# Sequence changes in a minibinder against ribonuclease VapC

The target was the bacterial ribonuclease VapC.

Target sequence: MRFLLDTNVVSHIGKPGADRNLRRWLTSVDEEQIRISVITVRELWYGSEKARVDRHAAANLIEARVSAILNAYKDRVLGIDDRVAVAWAGMLARSNKHVDDTGLAATAAVHGLVVVTRNTDHLRGRGVALLDPFRSPAAQTAPAI

Starting minibinder: DDSDKDYNLIFNPSEYSEEDYKKMNSLFEKFANSPEIRAKIKKSGGSIFDFVIKEFEKEEKEQ

Predicted complex (target, then binder):
């Protein structure tokens, strides 16, 4: 089983004091099961670029954090090819909401991945398996579809 | 309005200090660039994120 992490999950899993359920889930999976989307790459670098444009006092530290996280997983980034683009278009035609999250769902559908996200409501009804790693294992007896 | 949301996700000083983020970044870089540590993670299971958190917590207890 392989997992596609959303941007929020990626940003949280490298923090000290991460949520107990998130840490338990991370211990239960192998490094090789984890994938991230180029959409998440864009979102994290957008945050870094925005900090620089805004002249944020910690802009260099933010850039360093984005770079460190993405370098750790650079070989596990999935792009948007024509298969993903077609799936994405089909999903958006049925409901044109949460455009970038829907791109994650399309990526997951094409590659047979479980989407790992705190915001399962954003992707409910997209026909992909969802996992909220912040919920206890007992509360997650079956993935949502 | 859209302009300020994304870097708070990456860096939030109300959650962790600037110094904590520097330590985390250093550990990520160290582990990402070490074939030995990546091989250890692959053999033992888990993820680089879990190893970084464990090492960060270990260093805090040694202070």
């Amino acid at each position: 089983m392989r997992f596609l992490l959303d941007t929020n999950v990626v940003s949280h899993i490298g923090k000290p004091g991460a949520d107990r359920n998130l840490r338990r889930w991370l211990t239960s999976v192998d490094e090789e099961q984890i994938r991230i989307s180029v959409i998440t790459v864009r979102e994290l670098w957008y945050g870094s670029e925005k900090a620089r444009v805004d002249r944020h006092a910690a802009a260099n530290l933010i850039e360093a954090r984005v770079s460190a996280i993405l370098n750790a997983y650079k070989d596990r980034v999935l792009g948007i090819d024509d298969r993903v683009a077609v799936a994405w278009a089909g999903m958006l035609a049925r409901s044109n909401k949460h455009v970038d999250d829907t791109g994650l769902a399309a990526t997951a559908a094409v590659h047979g991945l479980v989407v790992v996200t705190r915001n399962t409501d954003h992707l409910r009804g997209r026909g992909v398996a969802l996992l909220d790693p912040f919920r206890s294992p007992a509360a997650q007896t079956a993935p949502a579809i | 309005d859209d302009s300020d949301k994304d870097y708070n996700l990456i860096f939030n000083p109300s959650e962790y200090s600037e110094e904590d983020y520097k330590k985390m970044n250093s550990l990520f870089e160290k582990f990402a660039n070490s074939p030995e540590i990546r091989a250890k993670i692959k053999k033992s299971g888990g993820s680089i994120f879990d190893f970084v958190i464990k090492e960060f917590e270990k260093e805090e207890k040694e202070q």

All structures were computed, and every statement about binding rests on a predicted interface, not a measurement.

Candidate 1. With leucine in place of both Asp6 and Ile10 in the binder's first helix, predicted affinity went up. Position 6 left target Tyr46 for Gly47 and Ile62, plausibly a good setting for a nonpolar side chain. Leu10 kept target Ile62 and Arg65 and added Ser11, but lost Leu44, Gly47 and Val66. The binder also shifted, so the gain could not be assigned to either change. This candidate became the current lead.

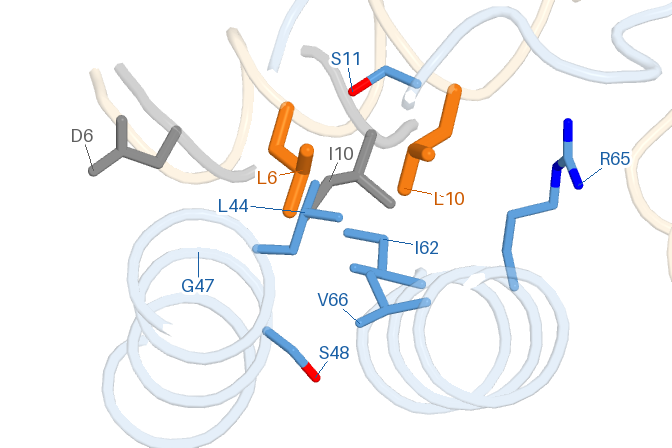
Leucine in place of binder Ile10 and Asp6 near target Leu44, Gly47, Ile62 and Arg65, with old side chains gray, new ones orange and target residues blue. Throughout, dashed lines are the polar contacts of just the one model drawn; some don't hold up in repeat predictions, and the text doesn't count them.

Candidate 2. The variant with serine in place of Asp2, lysine in place of Tyr7 and phenylalanine in place of Tyr21 was predicted to bind less strongly than the current lead. It could not be placed reliably on the target. Asp2 had hydrogen-bonded to target Tyr46, Tyr7 had covered target His56, Ala58 and Ile62, and Tyr21 had touched target Pro16 and Leu61. Exchanging a ring for a flexible charge at position 7 was one possible cause.

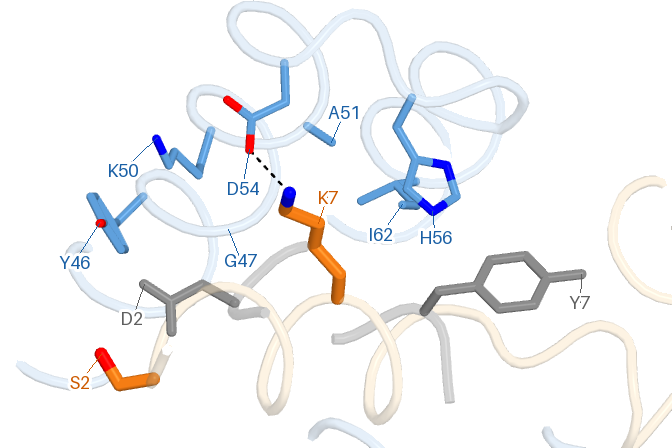
Lysine in place of binder Tyr7 and serine in place of Asp2, with target Tyr46, Asp54, His56 and Ile62.

Candidate 3. When phenylalanine was introduced in place of Met24 and aspartate in place of Asn25, modelled binding stayed about the same. In the second helix, Phe24 extended methionine's contact with target Pro16 to Gly14 and Lys15. Asp25 formed a salt bridge with target Arg65, whereas asparagine had only grazed Ala64 and Ala68. Losses elsewhere, including that of binder Tyr21 against target Leu61, may have offset these additions. Neither change was kept.

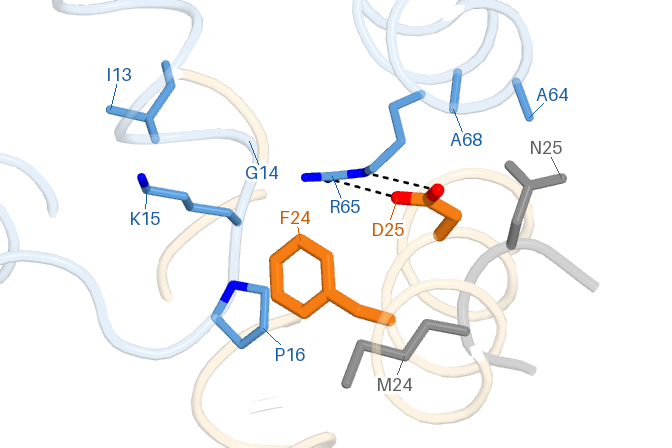
Phenylalanine in place of binder Met24 and aspartate in place of Asn25, with target Gly14, Lys15, Pro16 and Arg65.

Candidate 4. With glutamate in place of Leu6, threonine in place of Ser47 and tyrosine in place of Ile53, predicted affinity rose sharply. In the fourth helix, Ile53 had rested on target Gly14 and Pro16. Tyr53 instead lay against Ala18 and Arg23 and hydrogen-bonded to the backbone of Ile13, which an aliphatic side chain cannot do. Glu6 returned to target Tyr46, and Thr47, like serine, touched target Glu31. The binder shifted, and its Tyr7 regained target Lys50, Ala51 and a hydrogen bond to Asp54. The changes, whose separate shares were unknown, all passed into the current lead.

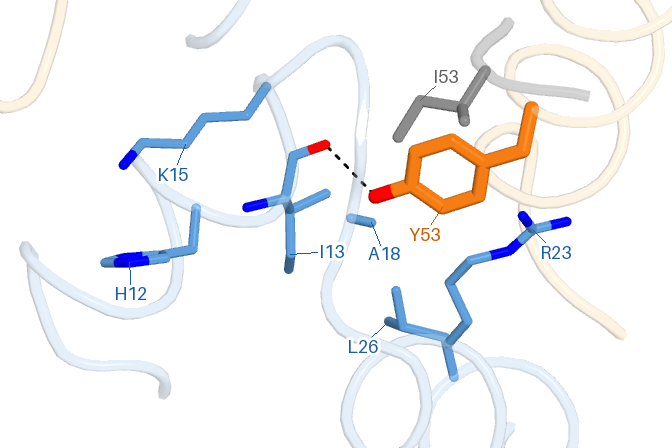
Tyrosine in place of binder Ile53 near target Ile13, Ala18 and Arg23, with the old binder superimposed on the new pose.

Candidate 5. The variant with glutamate in place of Leu9 and glutamine in place of Glu29 was predicted to bind far less strongly than the current lead. Leu9 had hardly reached the target, whereas Glu9 hydrogen-bonded to its Asn8 and paired with its Lys15. Gln29 kept target Ala68 and added a hydrogen bond to Asn71. Binder Asn25 lost its hydrogen bond to target Arg65, and Phe28 lost target Ile69 and Ala72, but the contacts did not readily explain so large a drop.

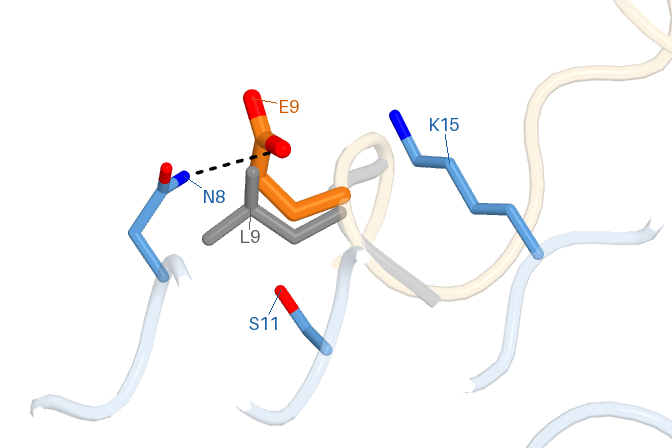
Glutamate in place of binder Leu9, with target Asn8, Ser11 and Lys15.

Candidate 6. When alanine was introduced in place of Lys5, serine in place of Leu10 and methionine in place of Glu15, modelled binding weakened greatly, and no dependable complex emerged. Lys5 and Glu15 had formed salt bridges with target Asp54 and Lys15, respectively, which neutral replacements could not make. Leu10 had sat against target Gly47, Ile62 and Val66, a nonpolar patch probably ill served by a small, polar serine.

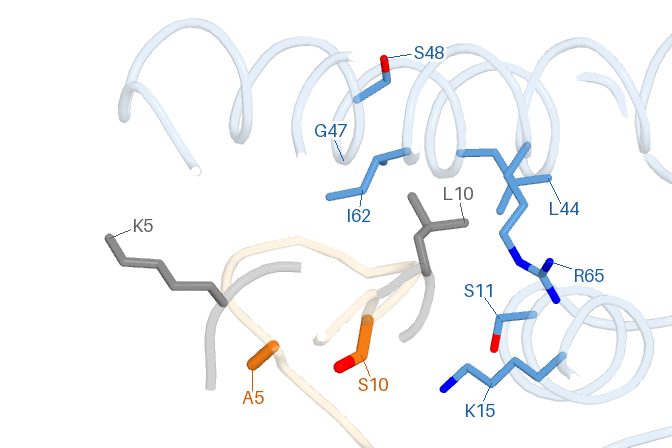
Serine in place of binder Leu10 and alanine in place of Lys5, with target Leu44, Gly47, Ile62 and Arg65.

Candidate 7. With tyrosine in place of Phe28, lysine in place of Glu29 and aspartate in place of Tyr53, predicted affinity fell steeply, and the binder's position was uncertain. Phe28 had occupied a nonpolar site formed by target Ile13, Gly14, Ala68, Ile69 and Ala72, where a hydroxyl might be costly to bury. Glu29 had touched target Ala68. Aspartate was probably too short to reproduce the packing and backbone hydrogen bond of Tyr53.

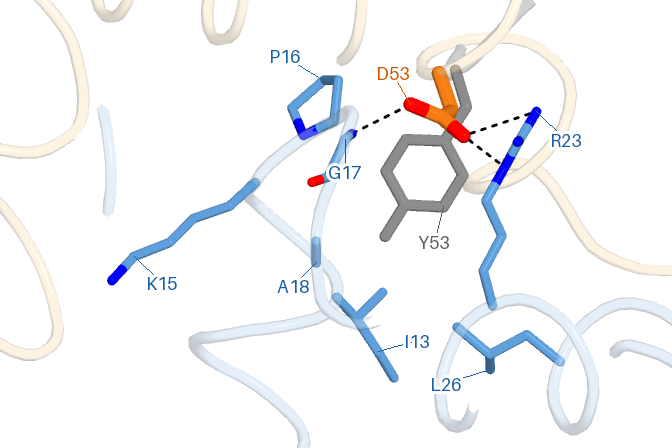
Aspartate in place of binder Tyr53, with target Ile13, Ala18 and Arg23.

Candidate 8. The variant with glutamate in place of Leu9, phenylalanine in place of Met24 and isoleucine in place of Phe28 was predicted to bind more strongly than the current lead. Glu9 again paired with target Lys15, and Phe24 added target Gly14 to methionine's contacts with Lys15 and Pro16. The smaller Ile28 kept only target Ala68. Glu9 and Phe24 had each appeared earlier without an overall gain, so context seemed to matter; perhaps shrinking residue 28 made room for the ring one helical turn away. All three changes were carried forward.

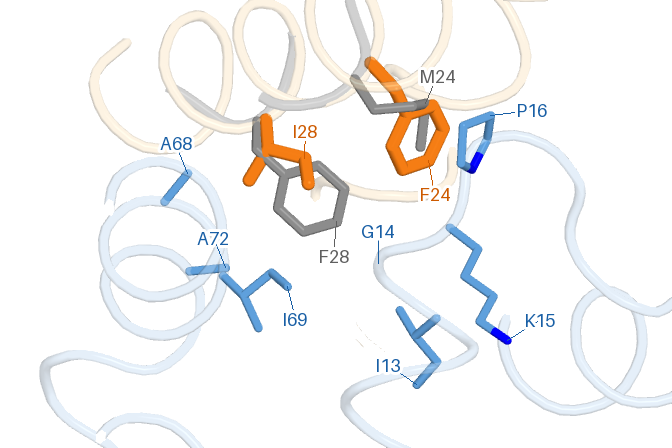
Isoleucine in place of binder Phe28 and phenylalanine in place of Met24, with target Gly14, Lys15, Pro16 and Ala68.

Candidate 9. When alanine was introduced in place of Glu18, aspartate in place of Asn25 and methionine in place of Glu60, modelled binding was essentially unchanged. Ala18 largely gave up target Leu61, and neither residue at position 60 engaged the target steadily. Asp25 traded a hydrogen bond to the backbone of target Ala64 for a salt bridge with Arg65, while binder Glu9 lost its bridge to target Lys15. As in candidate 3, the new charge pair came with no net benefit, and the current lead stood.

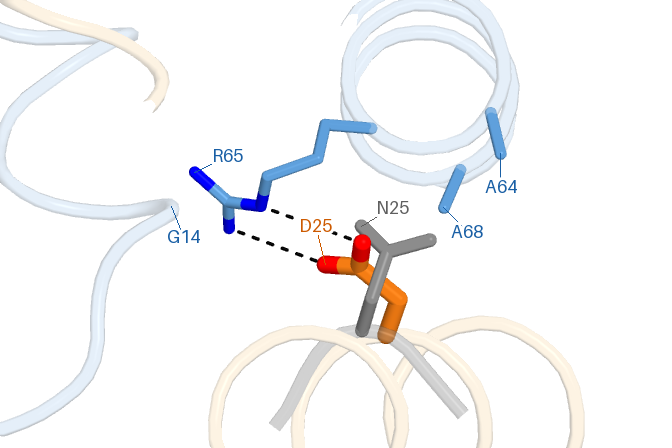
Aspartate in place of binder Asn25, with target Ala64, Arg65 and Ala68.

Candidate 10. With lysine in place of Tyr7 and histidine in place of both Phe24 and Phe49, predicted affinity dropped heavily. Tyr7 had spanned target Gly47, Lys50, Ala51, Asp54, His56 and Ile62, whereas Lys7 made no lasting contact. His24 kept phenylalanine's partners and hydrogen-bonded to the backbone of target Gly14 and Lys15. His49 kept target Ile13 and exchanged Leu26 and Ala72 for a hydrogen bond to Tyr73. Together with candidate 2, this suggested, without isolating it, a need for the ring at position 7.

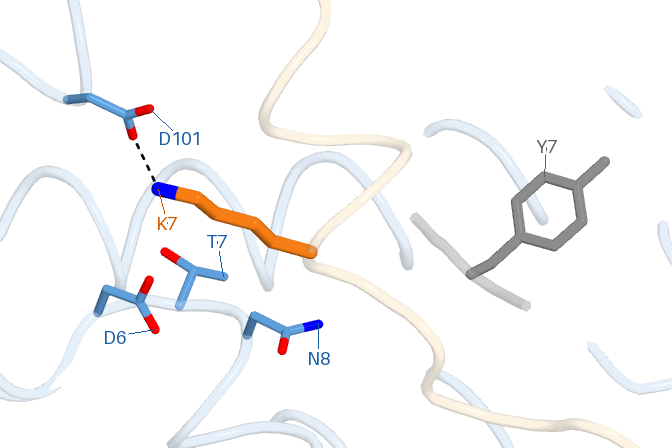
Lysine in place of binder Tyr7, with target Asp6, Thr7, Asn8 and Asp101 and the old binder superimposed on the new pose.

Candidate 11. The variant with serine in place of Glu9 and lysine in place of both Asn25 and Tyr53 was predicted to bind much more weakly than the current lead. Its placement was unreliable. Serine removed the charge that had paired with target Lys15. The lysines replaced residues that had touched target Arg65 and Arg23, respectively, and hydrogen-bonded to the target backbone. Repulsion from those arginines and loss of the tyrosine ring were both plausible causes.

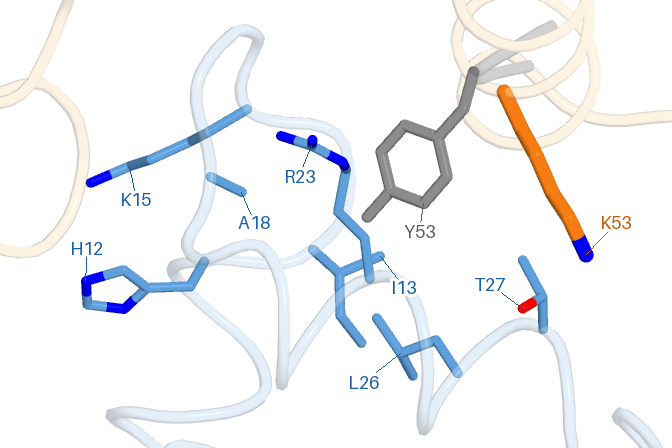
Lysine in place of binder Tyr53, with target Ile13, Ala18 and Arg23.

Candidate 12. When serine was introduced in place of Glu9 and isoleucine in place of Asn25, modelled binding weakened. Ser9 lost the bridge to target Lys15 and only brushed Ser11 and Arg65. Ile25 lay against target Leu61, Ala64 and Arg65 but could not supply asparagine's side-chain hydrogen bond. Binder Tyr7 also lost target Gly47 and Ile62. The added nonpolar contact apparently did not make up for these losses.

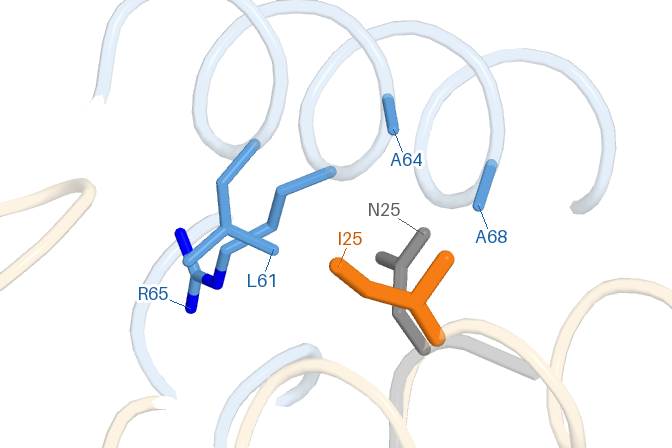
Isoleucine in place of binder Asn25, with target Leu61, Ala64, Arg65 and Ala68.

Candidate 13. With aspartate in place of Glu6, lysine in place of Glu9 and glutamine in place of Phe24, predicted affinity went down. The shorter Asp6 lost target Tyr46, and Lys9 scarcely touched target Lys15, whose charge it now shared. Gln24 kept target Pro16 and hydrogen-bonded to Arg65, but gave up Gly14 and Lys15. Binder Lys5 gained salt bridges with target Glu43 and Asp101, while Leu10 lost target Gly47 and Ile62, suggesting that the first helix was less well seated.

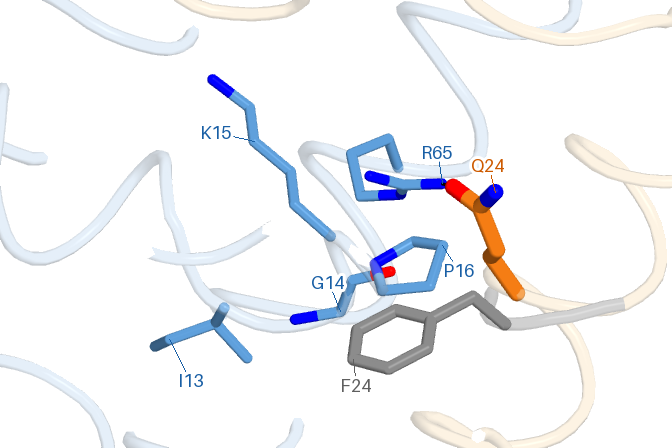
Glutamine in place of binder Phe24, with target Gly14, Lys15, Pro16 and Arg65.

Candidate 14. The variant with methionine in place of Glu15 and glutamate in place of Tyr16 was predicted to bind less strongly than the current lead. In this binder loop, Met15 made no steady contact, and Glu16 took over the salt bridge with target Lys15, which binder Glu9 also lost. Tyr16 had covered target Lys15, Pro16 and Gly17 and hydrogen-bonded to the Gly17 backbone. A relocated charge seemed a poor substitute for that coverage.

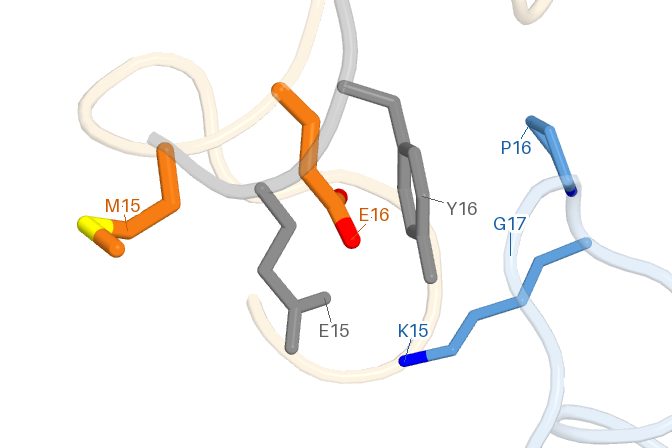
Glutamate in place of binder Tyr16 and methionine in place of Glu15, with target Lys15, Pro16 and Gly17.

Candidate 15. When valine was introduced in place of Leu10, methionine in place of Glu18 and histidine in place of Ile28, modelled binding weakened severely, leaving no trustworthy pose. Valine may have been too short to follow Leu10 to target Gly47, Ile62 and Val66. Glu18 had touched target Leu61, and Ile28 had touched target Ala68. As in candidate 7, a ring with a polar group at position 28 accompanied a large loss, although its share was unknown.

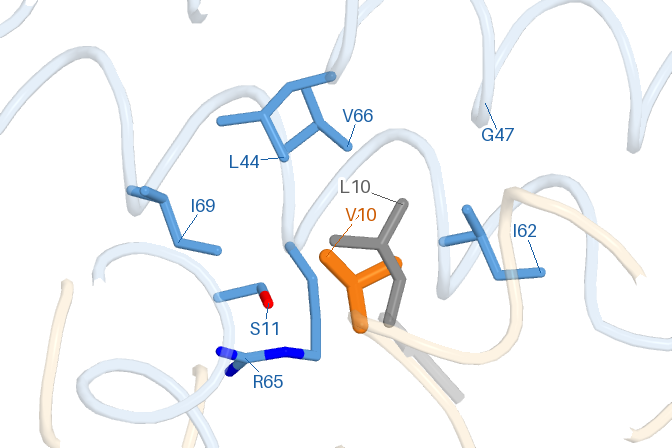
Valine in place of binder Leu10, with target Leu44, Gly47, Ile62 and Val66.

Candidate 16. With tyrosine in place of Phe11, lysine in place of Glu15 and isoleucine in place of Gly45, predicted affinity fell markedly. Tyr11 kept target Leu61 and reached Arg65, but left His56, Ala58 and Ile62. The new lysine made no steady contact, and the bridge to target Lys15 was gone. Gly45 had only skimmed target Asp30, whereas Ile45 met Ile13, Leu26, Val29 and Ile34 and formed backbone hydrogen bonds. That gain apparently could not offset the disruption around binder positions 11 to 16.

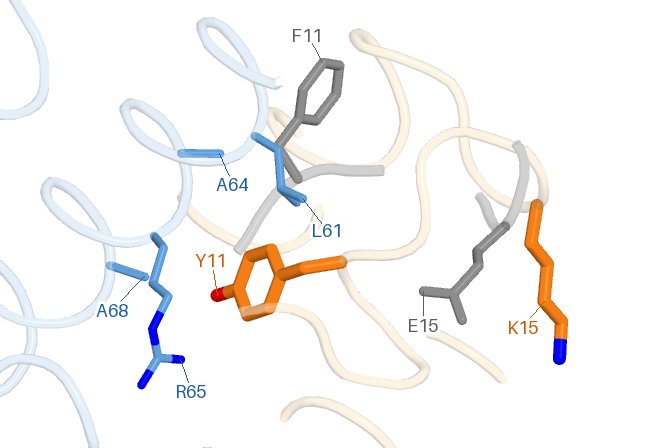
Tyrosine in place of binder Phe11 and lysine in place of Glu15, with target Leu61, Ala64, Arg65 and Ala68 and the old binder superimposed on the new pose.

Candidate 8 was the best design overall, with a confidently modelled interface and predicted binding far stronger than that of the starting minibinder. It differed from the start by Glu6, Glu9, Leu10, Phe24, Ile28, Thr47 and Tyr53.

Final sequence: DDSDKEYNELFNPSEYSEEDYKKFNSLIEKFANSPEIRAKIKKSGGTIFDFVYKEFEKEEKEQ

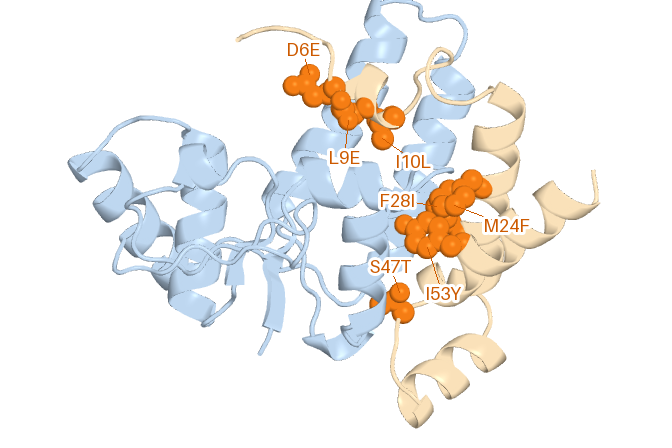
The whole final complex, with the target pale blue, the binder pale orange and side chains that differ from the start shown as orange spheres.

Because changes always came in groups, the preferences at single positions remained inferences. Around target Ile62, the predictions favored tyrosine at binder position 7, leucine at 10 and phenylalanine at 11. Along the target's Gly14 to Gly17 stretch, they favored rings at positions 16 and 24, with glutamates at 9 and 15 facing Lys15. They also favored asparagine or aspartate at 25 beside target Arg65, a nonpolar residue at 28 against Ala68, phenylalanine at 49 against Ile13, and tyrosine at 53 between Ile13 and Arg23.

The predictions argued against a charge at position 7 or 53, a smaller residue at 10, a polar ring at 28, and lysine facing target Lys15 or Arg65. Extra hydrogen bonds and salt bridges did not rescue candidates that gave up established packing.